# Binder recognition of a phage integrase domain

The target is the N-terminal SAM-like domain of a phage integrase-type protein from Microbacterium. Its site is largely helical and rich in arginine, and the binder is a 92-residue miniprotein. All structures and binding effects are computed estimates, untested by experiment.

Target sequence: MANPEQQVFDAMMDGWRNQQLSRGLREQTIQNRVATVARFREFADKPPWKWTVADVDEFTREATDRRLALSTLRHHHGAIRGFCDYLTNPLYDWMEICEREFGEIPSQVCLPWNTVAHRLSSRATESAGRSPTTRWSACSTPLTPGLSCS

Starting binder: SKELLRILRDALSKELKKFEKKHPKHKKRKGKNPLKDIIKFLEKNAGDVSSNYYKIHDNIYDGVLEYGGGFTEEEADEIADEVAEAVIEELQ

The predicted pose of the binder on its target:
């Protein structure tokens, strides 16, 4: 029997490749993003409709343990975010398909507070003529958030 | 969306000029207009973005990397950070 979860994931990736081409992204960029999402899929060991914010947190922690450059980590988050944006876009039927076939829907798991917030961190140190906004810098947590916010 | 594209164009123009001053290797782009090409990419990809920082950042990053004419990933990330912050600040 065919694995319907894998068949749906493969179709999602094919559709996302085509969507990225339509956006004007070039093949090398698309390949890099697809490879990142495939690696995240293997890491989480579950289909996209079961992904959580905690999965991204753990992926980020492992990348930090490997000492990946911050720009590389932001690229990884951007790729996963872009894929989740594609899956949750109402112009495509993925949420309906997943709900019908599996009883769950994909969601955006790369949020402002669980991805590398280079803007929030670096902007907060630039004090002359600008104050950090409490909407961005005060609520942001680093990759290894402390327990103090509770 | 026309207001978002105007803000994007102004901020991106400012950051590209700043970057060219810091990194003279990019000053040799006479006759090229990467701003125009990047803005065309952003216009095509603006979508229904309601001031979401990382969506704005990611689109700018993609546009700069694809159409900026020789930026590294680190350079595109830096430009995207600066432009996205300026855009979000202006929208507030």
């Amino acid at each position: 029997m065919a694995n319907p979860e894998q068949q749906v994931f493969d179709a999602m990736m094919d559709g996302w490749r085509n969507q990225q081409l339509s956006r004007g992204l070039r093949e090398q960029t698309i390949q890099n993003r697809v490879a990142t999402v495939a690696r995240f899929r293997e890491f989480a060991d579950k289909p996209p409709w079961k992904w959580t914010v905690a999965d991204v947190d753990e992926f980020t922690r492992e990348a930090t343990d490997r000492r990946l450059a911050l720009s590389t980590l932001r690229h990884h988050h951007g790729a996963i975010r872009g894929f989740c944006d594609y899956l949750t876009n109402p112009l495509y039927d993925w949420m309906e398909i997943c709900e019908r076939e599996f009883g769950e829907i994909p969601s955006q798991v790369c949020l402002p507070w669980n991805t590398v917030a280079h803007r929030l961190s670096s902007r907060a140190t630039e004090s002359a003529g600008r104050s950090p906004t409490t909407r961005w810098s005060a609520c942001s947590t680093p990759l290894t958030p402390g327990l103090s916010c509770s | 969306s026309k207001e978002l594209l105007r803000i994007l164009r102004d901020a991106l123009s400012k950051e590209l000029k700043k970057f060219e001053k810091k990194h003279p290797k990019h000053k040799k782009r006479k006759g090229k207009n990467p701003l125009k090409d990047i803005i065309k990419f952003l216009e095509k990809n603006a979508g229904d973005v309601s001031s979401n920082y990382y969506k704005i950042h990611d689109n700018i990053y993609d546009g700069v990397l694809e159409y900026g004419g020789g930026f590294t990933e680190e350079e595109a990330d830096e430009i995207a950070d600066e432009v996205a912050e300026a855009v979000i600040e202006e929208l507030q």

Binder helices 2 and 3 meet the target stretch from Ser22 to Arg33, while helices 3 and 4 reach target Ser71, Arg74 and Arg81. Mutations are always in the binder, and each mutant is compared with the baseline, the best design so far.

## 1. Leu65Glu, Glu73Leu

Neither original residue has a steady target contact. If these mutations go ahead, the baseline is predicted to be roughly matched as a binder, so it stays. Glu65 grazes target Thr29 and His75, and Leu73 rests on His75, gains perhaps offset by a lost salt bridge from binder Glu85 to target Arg123.

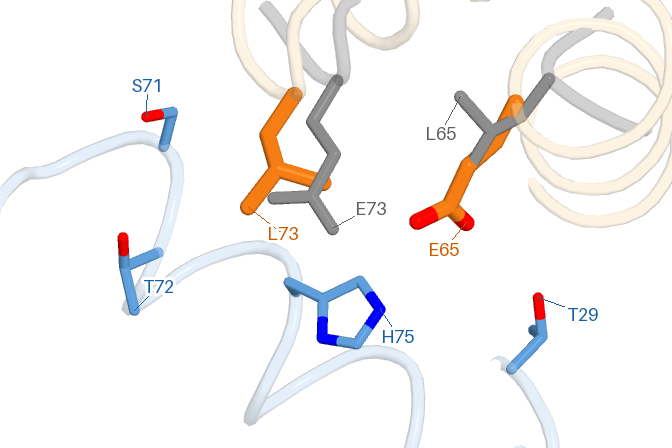
Glu73Leu and Leu65Glu near target Thr29, Ser71, Thr72 and His75, with old side chains gray, new ones orange and target residues blue. Here and below, any dashes link polar atoms that lie close in one sampled model; the text counts only contacts that most of the models share.

## 2. Asp58Gln, Tyr67His, Glu82Trp

Asp58 pairs with target Arg81, Tyr67 hydrogen-bonds to the target Gly24 backbone, and Glu82 has no steady partner. The mutations likely disfavor complex formation strongly and are dropped. No reliable pose emerges; neutralizing Asp58 is one plausible cause.

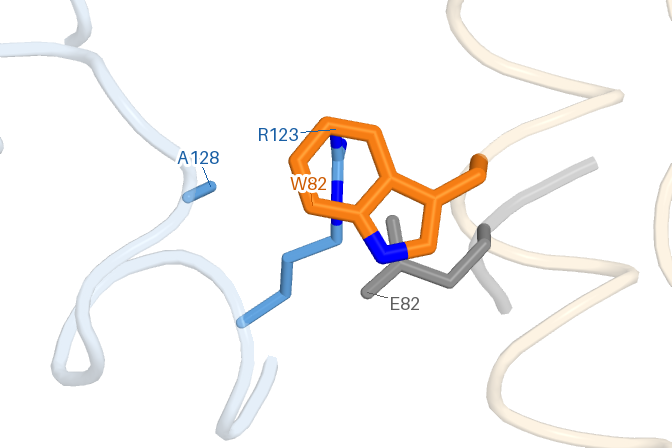
Glu82Trp with target Arg123 and Ala128.

## 3. His57Tyr, Leu65Glu

Neither residue steadily touches the target. Our computational screen predicts stronger binding, and this mutant becomes the baseline. The pose shifts: Tyr57 brushes target Arg74 and Arg81, Glu65 brushes target Thr29 and His75, and binder Glu73 hydrogen-bonds to target Thr72. These modest contacts do not clearly explain the gain.

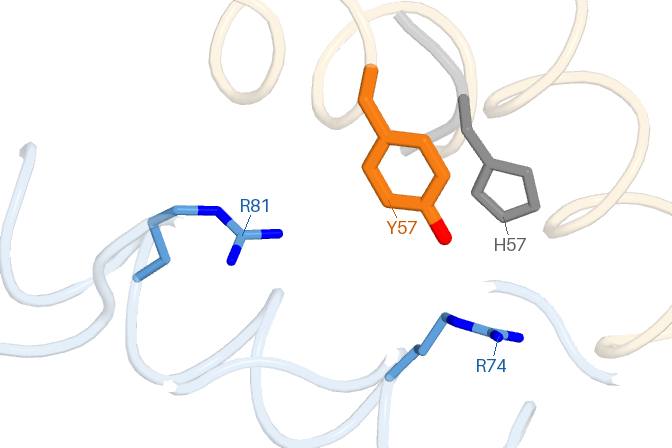
His57Tyr with target Arg74 and Arg81.

## 4. Leu12Phe, Asn45His, Glu66Tyr

Leu12 makes no steady contact, Asn45 hydrogen-bonds to target Arg23, and Glu66 engages target Leu25, Arg26 and Thr29. With these mutations, the baseline is expected to remain much the better binder. The complex cannot be modeled confidently, possibly because rings fit poorly where two polar anchors stood.

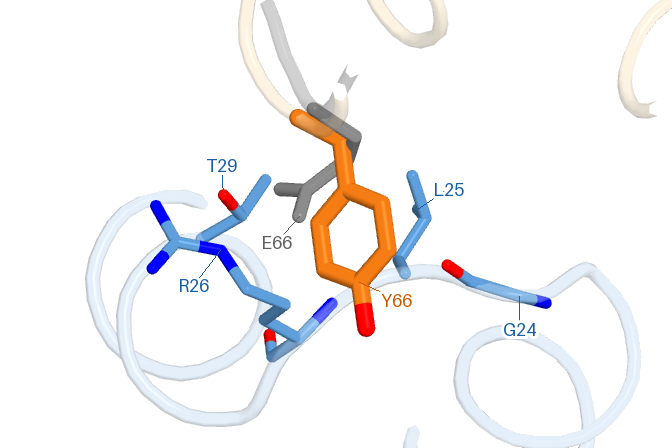
Glu66Tyr, overlaid on the earlier pose, with target Gly24, Leu25, Arg26 and Thr29.

## 5. Tyr54Arg, Glu73Arg

Tyr54 lies against target Arg81 and Pro112 and hydrogen-bonds to Thr115; Glu73 hydrogen-bonds to target Thr72 and His75. The pair likely leaves complex formation about unaffected and is not kept. Arg54 retains the Thr115 bond and Arg81 packing despite like charge, and Arg73 leans on His75. Long side chains may preserve enough contact.

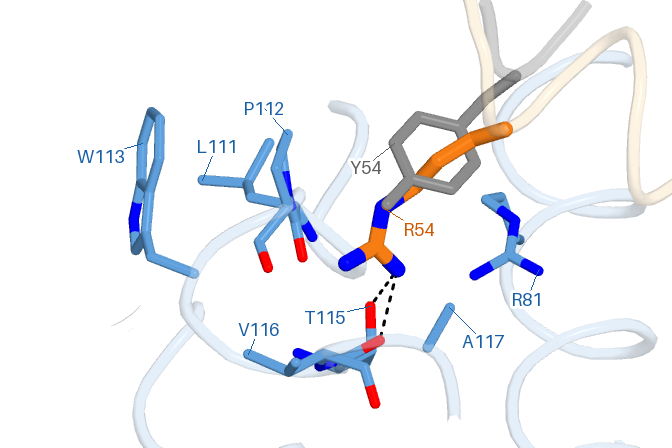
Tyr54Arg with target Arg81, Pro112 and Thr115.

## 6. Glu65Arg, Glu66Gln, Glu85Val

Glu65 skims target Thr29 and His75, Glu66 holds target Leu25, Arg26 and Thr29, and Glu85 has no steady partner. The screen predicts weaker binding, so the baseline stands. Arg65 loses contact, and Val85 only grazes the target near Arg123. Gln66 keeps hydrogen bonds but gives up the salt bridge and Leu25 packing. That looser fit may contribute.

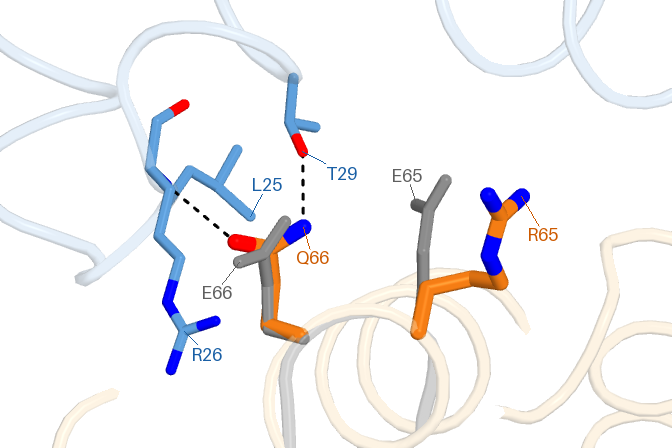
Glu66Gln and Glu65Arg with target Leu25, Arg26 and Thr29, the old binder overlaid on the new pose.

## 7. Ser51Tyr, Glu65Leu, Tyr67Lys

Ser51 has no steady contact, Glu65 lightly touches target Thr29 and His75, and Tyr67 bonds to the target Gly24 backbone. If all three change, the baseline is predicted to remain far superior. No dependable pose is available to explain why.

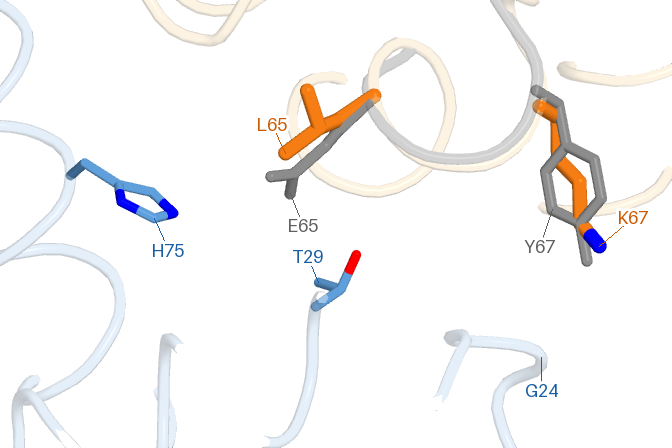
Glu65Leu and Tyr67Lys, overlaid on the earlier pose, with target Gly24, Thr29 and His75.

## 8. Asp48Phe, Asp62Ile, Glu66Asp

Asp48 lacks a steady partner, Asp62 pairs with target Arg23 and Arg33 beside Leu25, and Glu66 pairs with target Arg26. The mutations likely favor complex formation strongly, and all enter the baseline.

Phe48 covers target Gln19 and Arg23, and Ile62 packs against target Leu25 and Arg33. Asp66 forgoes the salt bridge but hydrogen-bonds to target Thr29 and the Arg26 backbone. In the shifted pose, binder Lys55 pairs with target Asp85. Arginine offers a greasy stalk and flat face as well as charge, so burying these may outweigh the lost ion pairs, though no mutation is isolated.

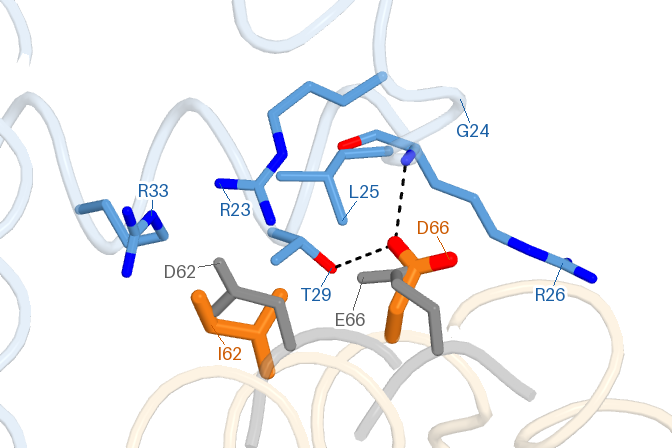
Glu66Asp and Asp62Ile with target Arg23, Leu25, Arg26, Thr29 and Arg33.

## 9. Arg29Glu, Tyr54Asn, Asp66Arg

Binder Arg29 sits near target Arg26, Tyr54 rests on target Arg81 and Pro112, and Asp66 bonds to target Arg26 and Thr29. The screen predicts much weaker binding, and the mutant is discarded. Its pose is uncertain, but Arg66 may crowd and repel target Arg26, while Asn54 offers little packing surface.

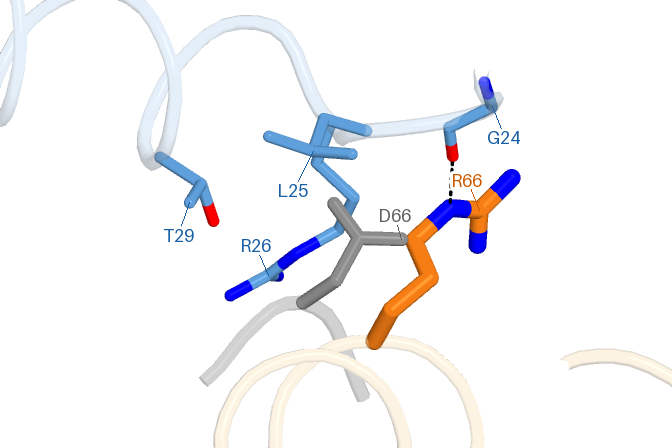
Asp66Arg with target Gly24, Leu25, Arg26 and Thr29.

## 10. Leu8Ile, Tyr61Leu, Glu73Leu

Leu8 has no steady contact, Tyr61 packs against target His75, and Glu73 bonds to target Thr72. With these mutations, the baseline is expected to be outperformed, and the mutant replaces it. Ile8 remains uninvolved, Leu61 keeps His75, and Leu73 nestles among target Ser71, Thr72, His75 and Leu143. Binder Glu65 also settles onto His75. Joint packing may explain the gain, since Leu73 brings no net benefit in mutant 1.

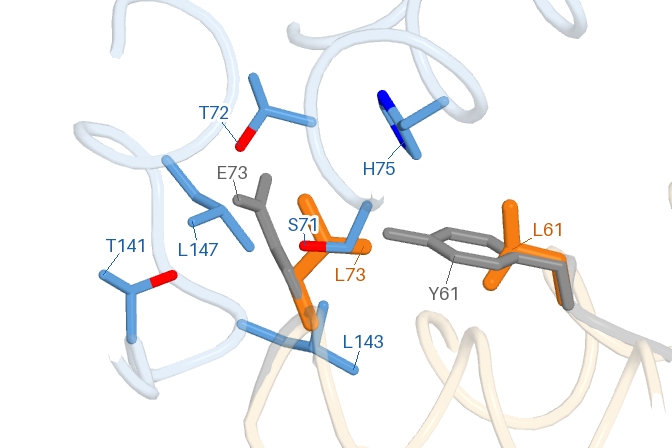
Glu73Leu and Tyr61Leu with target Ser71, Thr72, His75 and Leu143, the old binder overlaid on the new pose.

## 11. Glu74Leu, Asp77Ala

Binder Glu74 grazes target Ser71; Asp77 touches Ser71 and pairs with target Arg74. The mutations likely disfavor complex formation greatly and are rejected. Both new residues contact Ser71, but the salt bridge disappears and binder Glu65 stops packing on target His75. Acidic character appears valuable here.

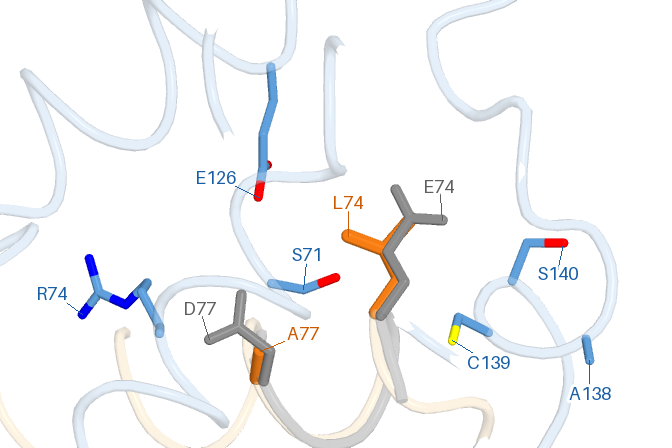
Asp77Ala and Glu74Leu with target Ser71 and Arg74.

## 12. Lys44Trp, Glu65Arg

Lys44 lies against target Arg23 and Gly24. Glu65 hydrogen-bonds to target Asn32 and His75 and touches Thr29 and Leu143. The screen predicts essentially unchanged binding, so the baseline stays. Arg65 disengages, while Trp44 packs on Arg23 and bonds to the target Ser22 backbone. Binder Tyr67 regains its bond to Gly24, so gains may balance losses.

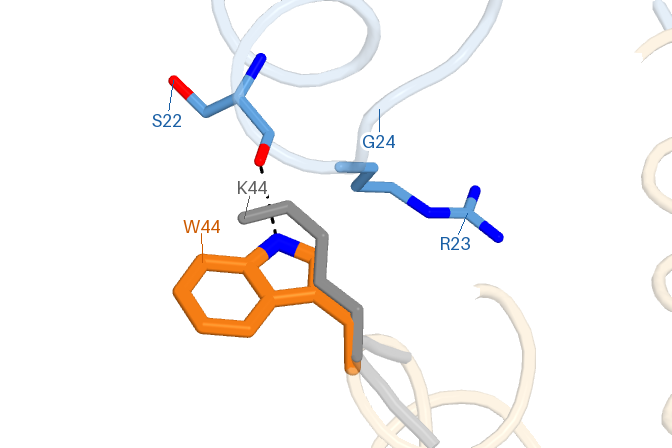
Lys44Trp with target Ser22, Arg23 and Gly24.

## 13. Glu65Tyr, Asp66Glu

Glu65 bonds to target Asn32 and His75; Asp66 grips target Leu25, Arg26 and Thr29. If both change, the baseline is predicted to remain much the stronger binder. Tyr65 finds no steady partner, and Glu66 loses Leu25 packing and one backbone bond to Arg26. Because mutant 12 tolerates losing the Glu65 contacts, the extra length at 66 is a suspect, though tyrosine's bulk may matter too.

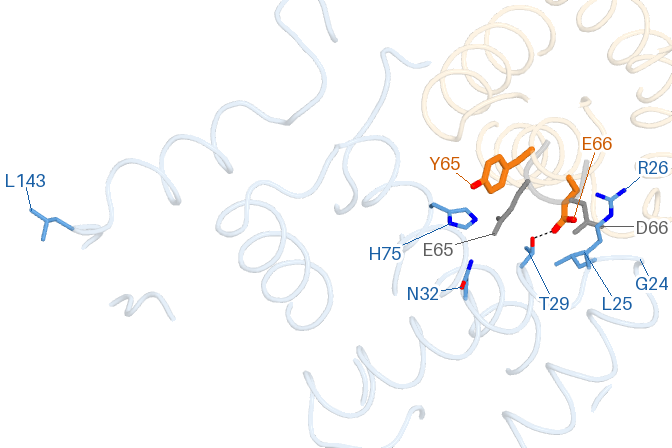
Asp66Glu and Glu65Tyr with target Leu25, Arg26, Thr29, Asn32 and His75.

## 14. Glu65Leu, Asp66His, Leu73Phe

Glu65 and Leu73 share target His75 and Leu143, while Asp66 bonds to target Arg26 and Thr29. This combination likely disfavors complex formation severely and is set aside. The binder shifts and none of the replacements holds a steady contact, perhaps because the rings are too bulky.

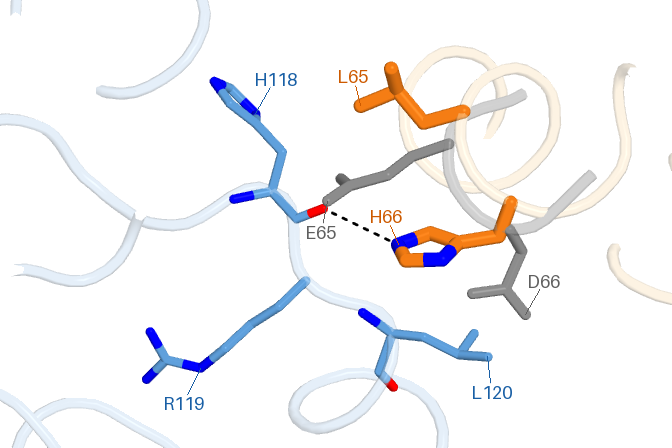
Asp66His and Glu65Leu with target His118, Arg119 and Leu120, the old binder overlaid on the new pose.

## 15. Arg29Lys, Lys44Asp, Asp66Asn

Binder Arg29 neighbors target Arg26, Lys44 touches target Arg23 and Gly24, and Asp66 engages target Leu25, Arg26 and Thr29. The screen predicts about equal binding, leaving the baseline in place. Lys29 and Asp44 have no steady contacts, but Asn66 preserves aspartate's network and adds a bond to the Gly24 backbone. Size and hydrogen bonding seem to matter more here than negative charge.

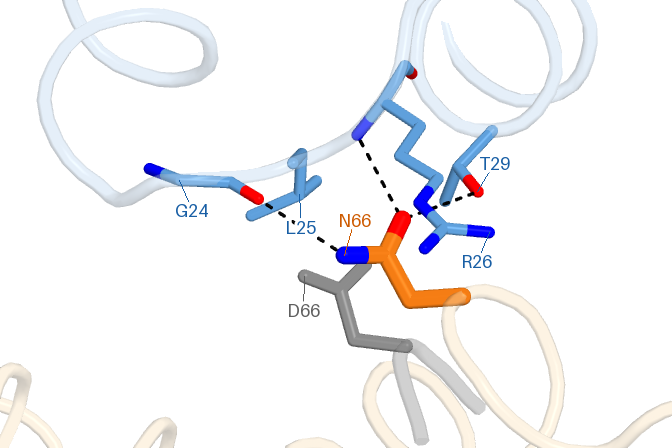
Asp66Asn with target Gly24, Leu25, Arg26 and Thr29.

## 16. Phe48Trp, Asn59Asp, Leu61Ser

Phe48 covers target Gln19 and Arg23, Asn59 bonds to Arg23, and Leu61 touches target His75. With these mutations, the baseline is expected to remain far ahead. Asp59 forms a salt bridge with Arg23, but Trp48 merely brushes target Asn89 and Ser61 loses contact. Binder Glu65 and Leu73 also lose some packing. The ion pair apparently cannot repay the lost fit.

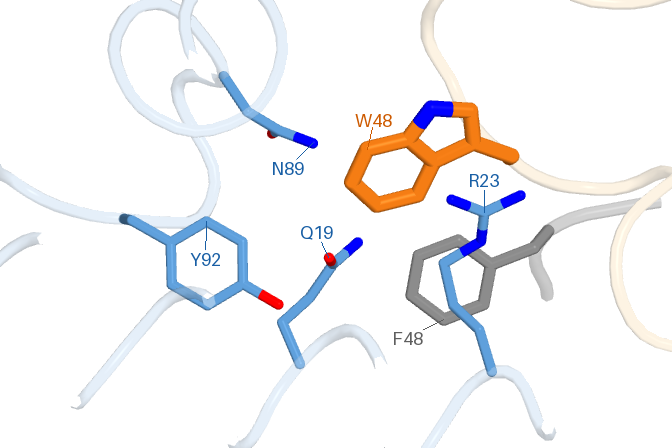
Phe48Trp with target Gln19, Arg23, Asn89 and Tyr92.

## What the target wants

The best design is mutant 10, carrying Leu8Ile, Asp48Phe, His57Tyr, Tyr61Leu, Asp62Ile, Leu65Glu, Glu66Asp and Glu73Leu. Its interface is confidently modeled, and it is predicted to bind far better than the starting design.

Final binder: SKELLRIIRDALSKELKKFEKKHPKHKKRKGKNPLKDIIKFLEKNAGFVSSNYYKIYDNILIGVEDYGGGFTLEEADEIADEVAEAVIEELQ

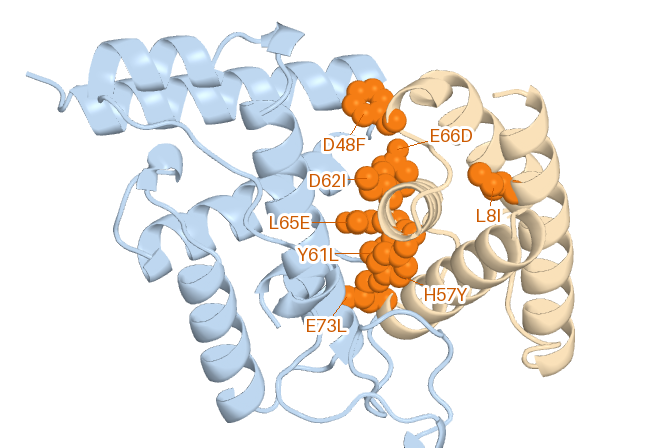
The final complex, target pale blue and binder pale orange, with side chains that differ from the start as orange spheres.

Since mutations come in groups, individual preferences are inferences. The predictions favor nonpolar packing at two patches: binder Phe48 and Ile62 around target Arg23, Leu25 and Arg33, and binder Leu61 and Leu73 around target His75. Between them, position 66 suits a short hydrogen-bonding residue, Asp or Asn, facing target Arg26 and Thr29.

They also favor retaining binder Asn45 against target Arg23, and acids at binder positions 58 and 77 opposite target Arg81 and Arg74. Binder Tyr54 and Tyr57 add packing against those arginines, while positions 44 and 65 tolerate some variation.

The models argue against rings or long side chains at 66, stripping the acids from 74 and 77 together, and trading close packing for a salt bridge simply because an arginine is nearby.